User: The target is a DUF1905 domain-containing protein from an unclassified Cryobacterium, possibly just one domain of it. What is the site like for this nanobody?

Target: MPRFTTNLLQNGNNVGIVIPDAVVAELGGGDAVEVTIVRDDEPREVEVPPTLALALAEDSDATAAWNRLSYSRRKEYARAIADAKGDDTRARRVGKTIADLRGVS

Starting nanobody: QVQLQESGGGLVQAGGSLRLSCAVSGISVSLAQLYWYRQAPGKQRELVAIIDRGGETAYADSAKGRFTISRDNTKNTVYLQMDNLKPEDTAVYYCNADRGGRQYWGQGTQVTVSS

Structure prediction before any mutation:
Amino acid sequence: MPRFTTNLLQNGNNVGIVIPDAVVAELGGGDAVEVTIVRDDEPREVEVPPTLALALAEDSDATAAWNRLSYSRRKEYARAIADAKGDDTRARRVGKTIADLRGVS
Amino acid sequence: QVQLQESGGGLVQAGGSLRLSCAVSGISVSLAQLYWYRQAPGKQRELVAIIDRGGETAYADSAKGRFTISRDNTKNTVYLQMDNLKPEDTAVYYCNADRGGRQYWGQGTQVTVSS
């Protein structure tokens, strides 16, 4: 029985889910299926912007400090970097984030 | 149940190109942050390229301008196009998916660049 996690999508007044092609292939598309949908109760993880993810991958102490941050603190850093209006500002915010992480412990 | 399988590696002369593929099952690539790593003999594994759920990318300095990460949501597949290959690109290349904080790894594909 295939199992996957996805987000509800809103399109105007309709809400739906997208079934991955791999799941459709496993089920043999065209057949009737039973679908069980439950709320995913696992804590949401913060999506780390690619530039920050790259910087963390190169700095194990910063990565350890990042993993010790609360969800809300990680979200604040990630949002600030994602909202940057240009490459220079984004790079500066990544650098500030790394410096902050190095100073936490 | 989540599986990542790399392919497309092989032997290529310096200056040549390869396209690596990572077939993903059990999760949708459109809902994951996707990575290519590589590990050369005797070296630490290094991050090469990232693509996030929104399609934003980043590349290690060693890969910028030569490598391109992409994905095909209809085939549930991640790619690494590698151009102008150099002997120092020789490594086992791994794809990695992060969905909701969970990490999934492929078994790797060997890329060998001869001079």

Expert: The site spans loops near the N-terminus, an acidic loop and neighboring helices. All structures and binding effects here are computed rather than measured. Numbering is sequential along each chain, and residues are the nanobody's unless assigned to the target.

User: What does p.Thr57Met/p.Arg99Leu do?

Expert: Predicted binding is essentially unchanged, so the start remains the baseline, the best design so far. Neither it nor this CDR2 and CDR3 variant docks convincingly, leaving no contacts to interpret.

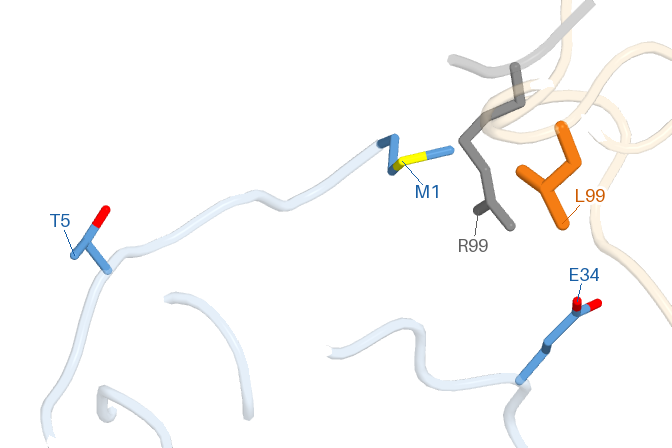
The p.Arg99Leu substitution, with the old side chain gray, the new one orange, and target Met1, Thr5 and Glu34 blue. Throughout, dashed lines are the polar contacts of just the one model drawn; some don't hold up in repeat predictions, and the text doesn't count them.

User: And p.Gln33Val/p.Ala58Gly?

Expert: It ranks worse. These substitutions shrink side chains in CDR1 and CDR2, but with placement still uncertain, contacts cannot explain why.

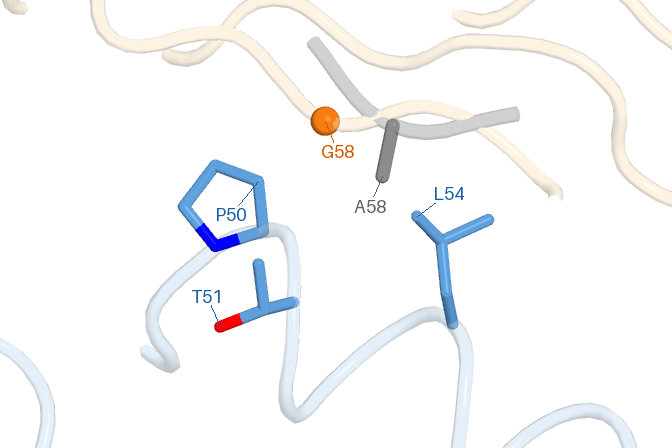
The p.Ala58Gly substitution with target Pro50, Thr51 and Leu54.

User: What about p.Asp52Pro/p.Tyr59Leu?

Expert: This is a predicted gain and becomes the baseline. A credible pose emerges, with CDR2's Pro52 resting against target Pro50 and Leu59 grazing target Leu54. Removing a negative charge near the acidic loop may help, though neither substitution is isolated.

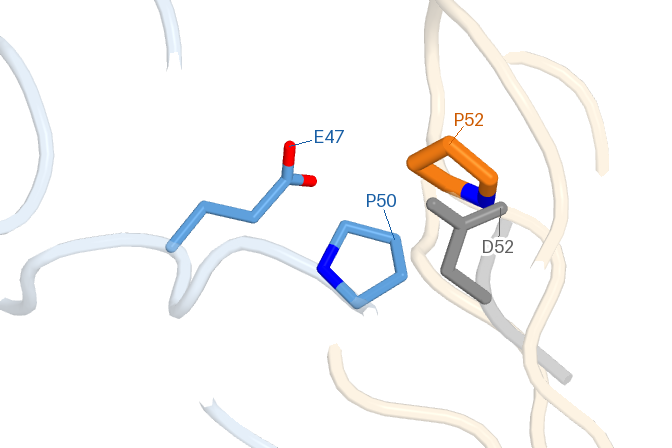
The p.Asp52Pro substitution with target Glu47 and Pro50.

User: How does p.Pro52Ala/p.Asp98Arg fare?

Expert: Predicted binding is improved, and both substitutions carry forward. Ala52 keeps the contact with target Pro50, while CDR3 position 98 has no stable partner before or after. Elsewhere, Gly26 gains a backbone hydrogen bond with target Thr5, Ser30 bonds to target Asn7, and Ile50 meets target Ala53. Glu56 is also no longer close to the like-charged target Asp87. The pair may act indirectly, helping the loops settle.

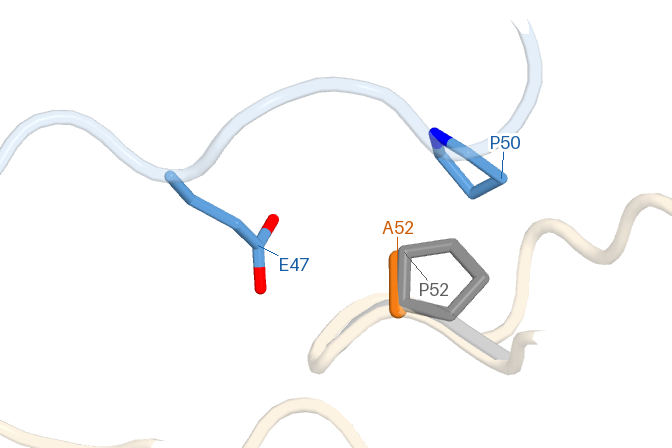
The p.Pro52Ala substitution with target Glu47 and Pro50, the old binder overlaid on the new pose.

User: What happens with p.Gln33Glu/p.Ala52Asp/p.Leu59Tyr?

Expert: There is a large predicted loss. Gln33 lies against target Glu47 and hydrogen-bonds to the backbone of target Val48. Glu33 drops that bond, and both it and Asp52 put negative charge beside target Glu47, suggesting repulsion. Position 59 still only grazes target Leu54.

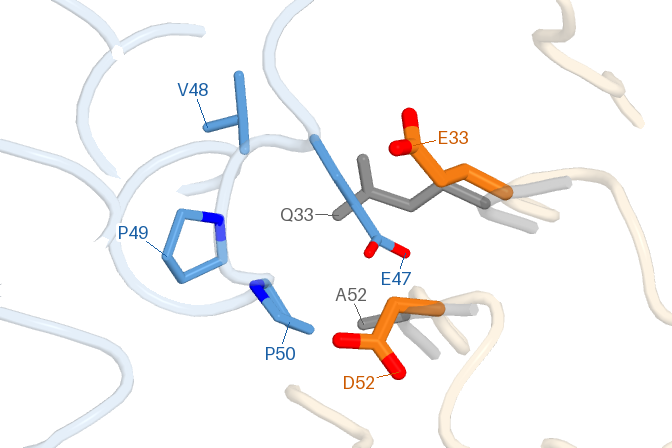
The p.Gln33Glu/p.Ala52Asp substitutions with target Glu47 through Pro50.

User: And p.Leu31Ser/p.Ala52Lys/p.Gly101Asn?

Expert: It ranks far worse and has no reliable placement. In the baseline, CDR1's Leu31 lies across target Thr5, Thr6 and Asn7, while Ala52 meets target Pro50 and the Gly101 backbone bonds to target Glu45. Serine may offer too little surface and lysine too much bulk, but the three effects cannot be separated.

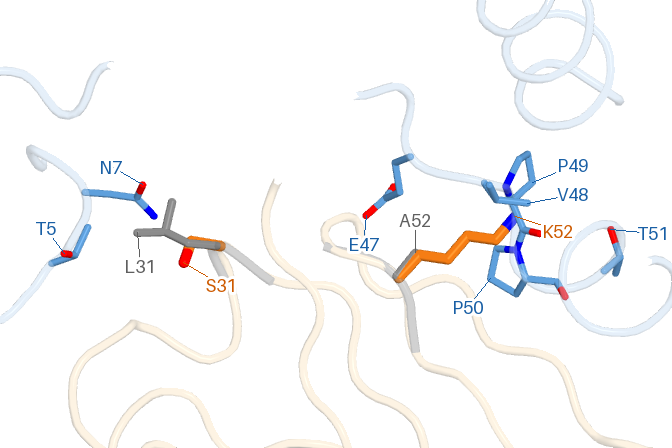
The p.Leu31Ser/p.Ala52Lys substitutions overlaid on the earlier pose, with target Thr5, Asn7 and Glu47 through Thr51.

User: What of p.Leu31Tyr/p.Gln33Val/p.Gly100Leu?

Expert: Predicted binding is reduced. Tyr31 loses leucine's packing, Val33 drops the bond to target Val48, and Leu100 gives up glycine's backbone bond to target Glu45. The pose moves, and Gly26 and Ser28 lose their backbone pairing with target Thr5, perhaps because the aromatic ring fits poorly.

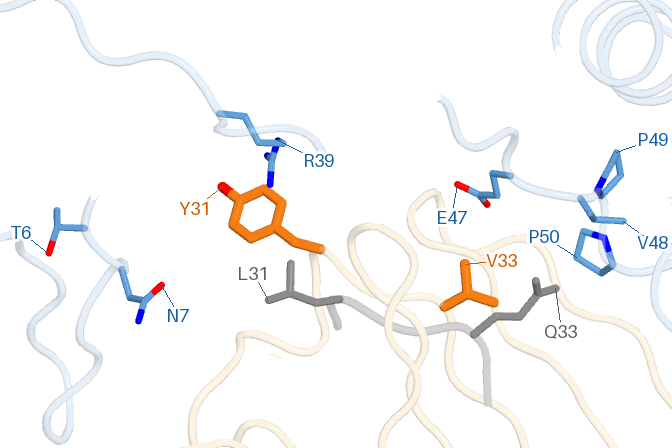
The p.Leu31Tyr/p.Gln33Val substitutions with target Thr6, Asn7, Arg39 and Glu47 through Pro50.

User: How about p.Ile50Phe/p.Arg53Tyr/p.Glu56Asp?

Expert: This variant is predicted to bind much more weakly, and its pose becomes uncertain. In the baseline's CDR2, Ile50 contacts target Pro50, Ala53 and Leu54, while Arg53 and Glu56 form salt bridges with target Glu47 and Arg90, respectively. Added bulk, a lost positive charge and a shorter acid could each contribute.

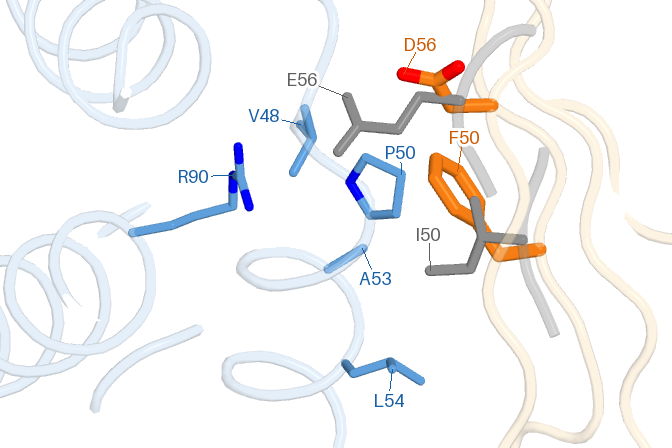
The p.Ile50Phe/p.Glu56Asp substitutions with target Val48, Pro50, Ala53, Leu54 and Arg90.

User: What does p.Leu31Phe/p.Ala52Leu/p.Thr57Ser give?

Expert: It gives a large predicted loss. Leu52 reaches target Glu47 as well as Pro50, and position 57 stays peripheral. However, Phe31 loses leucine's contacts, and CDR1's backbone pairing with target Thr5 disappears. New bonds from Gln33 and Arg98 to target Glu45 apparently cannot compensate.

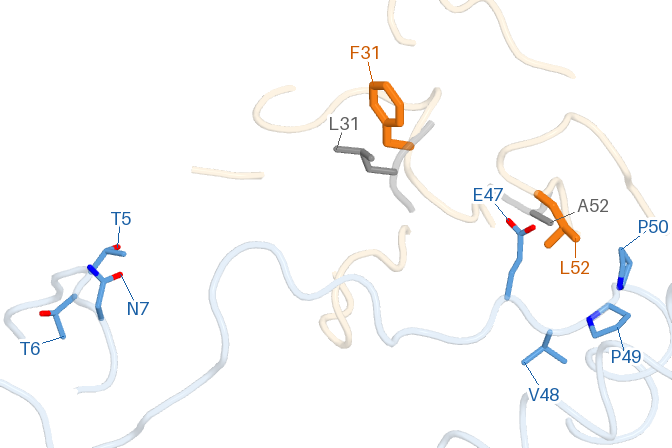
The p.Leu31Phe/p.Ala52Leu substitutions with target Thr5 through Asn7 and Glu47 through Pro50.

User: What about p.Gln33Tyr/p.Ala58Ser?

Expert: Predicted binding is sharply reduced, and no convincing pose remains. The baseline's Gln33 fits against target Glu47, and Ala58 sits on target Pro50, Thr51 and Leu54. Tyrosine may crowd the first spot, or serine's hydroxyl may suit the largely nonpolar second one poorly.

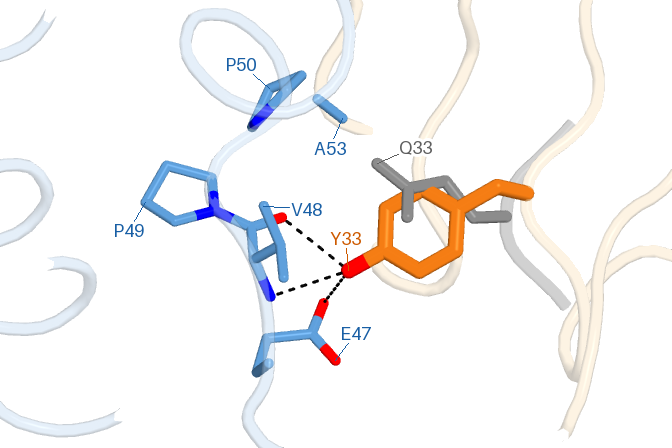
The p.Gln33Tyr substitution with target Glu47 through Pro50 and Ala53.

User: And p.Leu31Phe/p.Arg99Lys/p.Arg102Phe?

Expert: It ranks worse. Phe31 again disengages, along with the backbone pairing to target Thr5, a recurring pattern that suggests a ring here displaces CDR1. In CDR3, Arg99 bridges target Asp40 and Glu42, whereas lysine, with its smaller charged group, reaches only the latter. Phe102 loses arginine's faint contact with target Glu42.

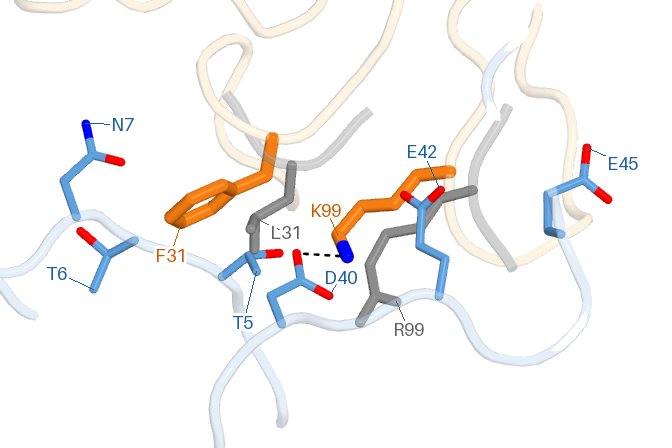
The p.Leu31Phe/p.Arg99Lys substitutions with target Thr5 through Asn7, Asp40, Glu42 and Glu45.

User: How does p.Ser30Lys/p.Arg53Tyr fare?

Expert: The predicted loss is large, and the nanobody can no longer be placed reliably. The substitutions remove the serine that bonds to target Asn7 and the arginine that pairs with target Glu47. Both variants containing Tyr53 fare badly, which casts suspicion on it, though it never appears alone.

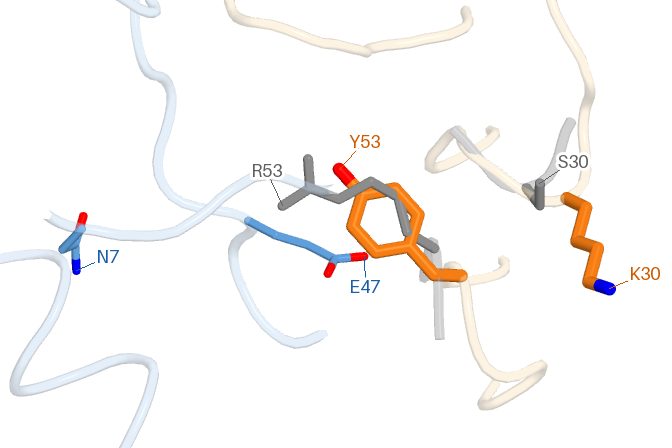
The p.Ser30Lys/p.Arg53Tyr substitutions with target Asn7 and Glu47.

User: What happens with p.Ser30Thr/p.Thr57Ser?

Expert: It ranks about the same, so the baseline stays. Thr30 retains a hydroxyl and the hydrogen bond to target Asn7, and Ser57 brushes target Pro50 as threonine does. The Gly100 backbone bond to target Glu45 disappears without an evident net cost.

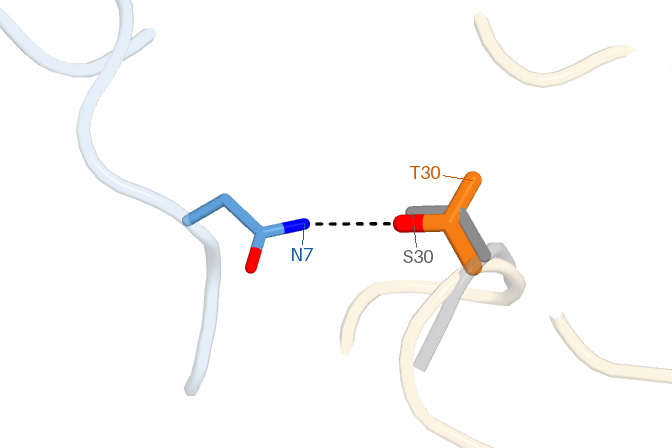
The p.Ser30Thr substitution with target Asn7.

User: And p.Gln33Val/p.Ile50Val/p.Arg53Lys?

Expert: This variant is predicted to bind more tightly and becomes the baseline. Each new residue actually gives something up. Val33 stays against target Glu47 without the bond to target Val48, Val50 keeps only target Pro50, and Lys53 retains the packing and backbone bond to target Glu47 but not the salt bridge.

The gains lie elsewhere: framework Leu47 meets target Ala53, and Arg98 forms a salt bridge with target Glu45. Smaller side chains may let the surfaces fit together better. Both Val33 and that bridge also occur in variants that rank worse, so neither guarantees a gain.

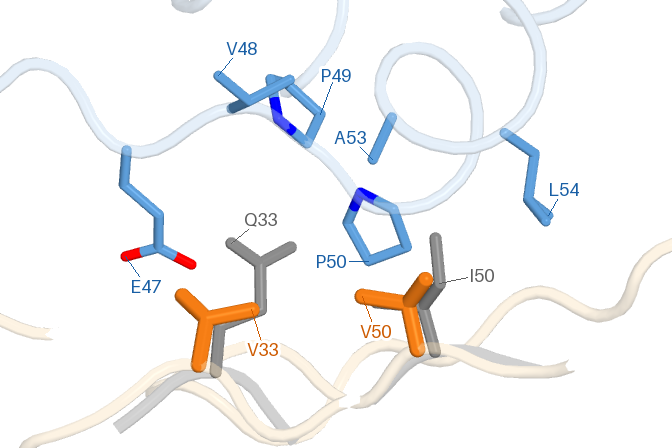
The p.Gln33Val/p.Ile50Val substitutions with target Glu47 through Pro50, Ala53 and Leu54.

User: What does p.Ser28Lys/p.Glu56Arg/p.Arg99Ala do?

Expert: It ranks far worse, with no dependable pose. Arg56 puts a positive charge where glutamate pairs with target Arg90, and Ala99 cannot bridge target Asp40 and Glu42. Losing these charge pairs is a plausible cause, though Lys28 also replaces a serine that lies along target Thr5 and Thr6.

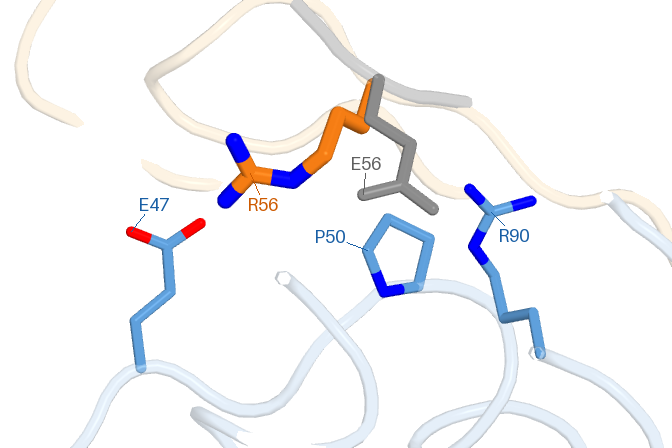
The p.Glu56Arg substitution overlaid on the earlier pose, with target Glu47, Pro50 and Arg90.

User: How about p.Val33Asn/p.Glu56Tyr?

Expert: Predicted binding is greatly reduced, and placement is again uncertain. Asn33 puts a polar amide where valine rests on target Glu47, while Tyr56 removes the charge facing target Arg90. Aspartate, arginine and tyrosine at 56 all accompany large losses, suggesting that both glutamate's charge and its reach matter, although each comes with other substitutions.

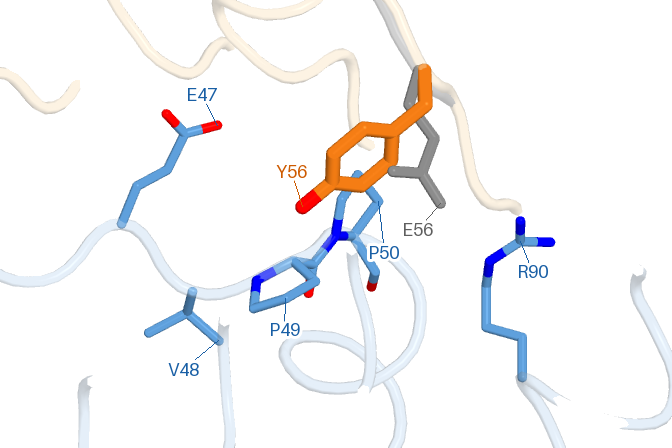
The p.Glu56Tyr substitution overlaid on the earlier pose, with target Glu47 through Pro50 and Arg90.

User: What of p.Gly54Ser/p.Thr57Pro/p.Ala58Gly?

Expert: There is no clear predicted gain or loss, and the baseline stands. Position 54 has no lasting contact either way, and Pro57 still just skims target Pro50. Gly58 trades alanine's packing against target Pro50 and Thr51 for light contact with target Pro50 and Leu54. These CDR2 positions seem to tolerate this combination.

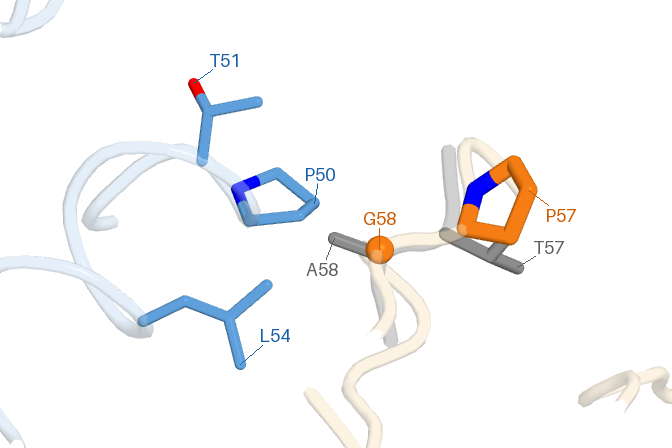
The p.Thr57Pro/p.Ala58Gly substitutions with target Pro50, Thr51 and Leu54.

User: And p.Ser28Phe/p.Ala52Gly/p.Thr57Ser?

Expert: Predicted binding is about unchanged, so none of these carries forward. Phe28 leans on target Arg3 in place of serine's contacts with target Thr5 and Thr6. Gly52 only grazes target Glu47 and Pro50, and Ser57 stays marginal. Leu31 and Glu56 also lose some packing, which the new aromatic contact may offset.

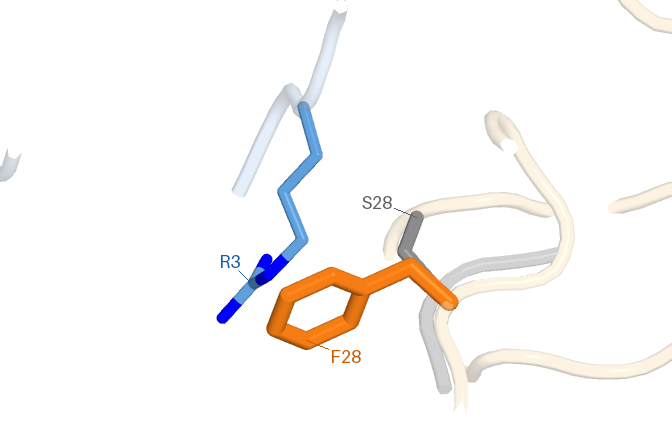
The p.Ser28Phe substitution with target Arg3, the old binder overlaid on the new pose.

User: Which design ranks best overall?

Expert: It is the one carrying p.Gln33Val/p.Ile50Val/p.Asp52Ala/p.Arg53Lys/p.Tyr59Leu/p.Asp98Arg. It ranks far better than the start, and its interface is predicted with moderate confidence.

Final nanobody: QVQLQESGGGLVQAGGSLRLSCAVSGISVSLAVLYWYRQAPGKQRELVAVIAKGGETALADSAKGRFTISRDNTKNTVYLQMDNLKPEDTAVYYCNARRGGRQYWGQGTQVTVSS

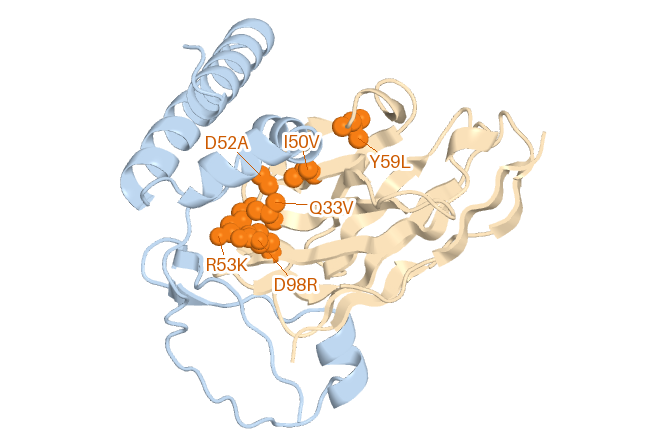
The whole final complex, with the target pale blue, the nanobody pale orange, and side chains that differ from the start as orange spheres.

User: What does this target want from a binder?

Expert: The predictions favor three areas of contact, though every variant combines substitutions, so individual preferences are inferred. Along target Thr5 through Asn7, they favor leucine at 31, with the Gly26 and Ser28 backbones paired to target Thr5.

Around target Glu47 and the helix from target Pro50, they favor compact nonpolar side chains: valine at 33 and 50, and alanine at 52 and 58, where glycine also seems tolerated. Framework Leu47 covers target Ala53, Leu54 and Ala57.

At the acidic loop, they favor positive side chains, with Lys53 against target Glu47, Arg98 paired with target Glu45, and Arg99 with target Asp40 and Glu42. The Gly100 and Gly101 backbones add bonds to target Glu45. Position 56 calls for the opposite charge, a glutamate that reaches target Arg90.

The predictions argue against aromatic rings at 31, 33, 50 and 53, acids at 33 and 52, long side chains at 52, and replacing Glu56.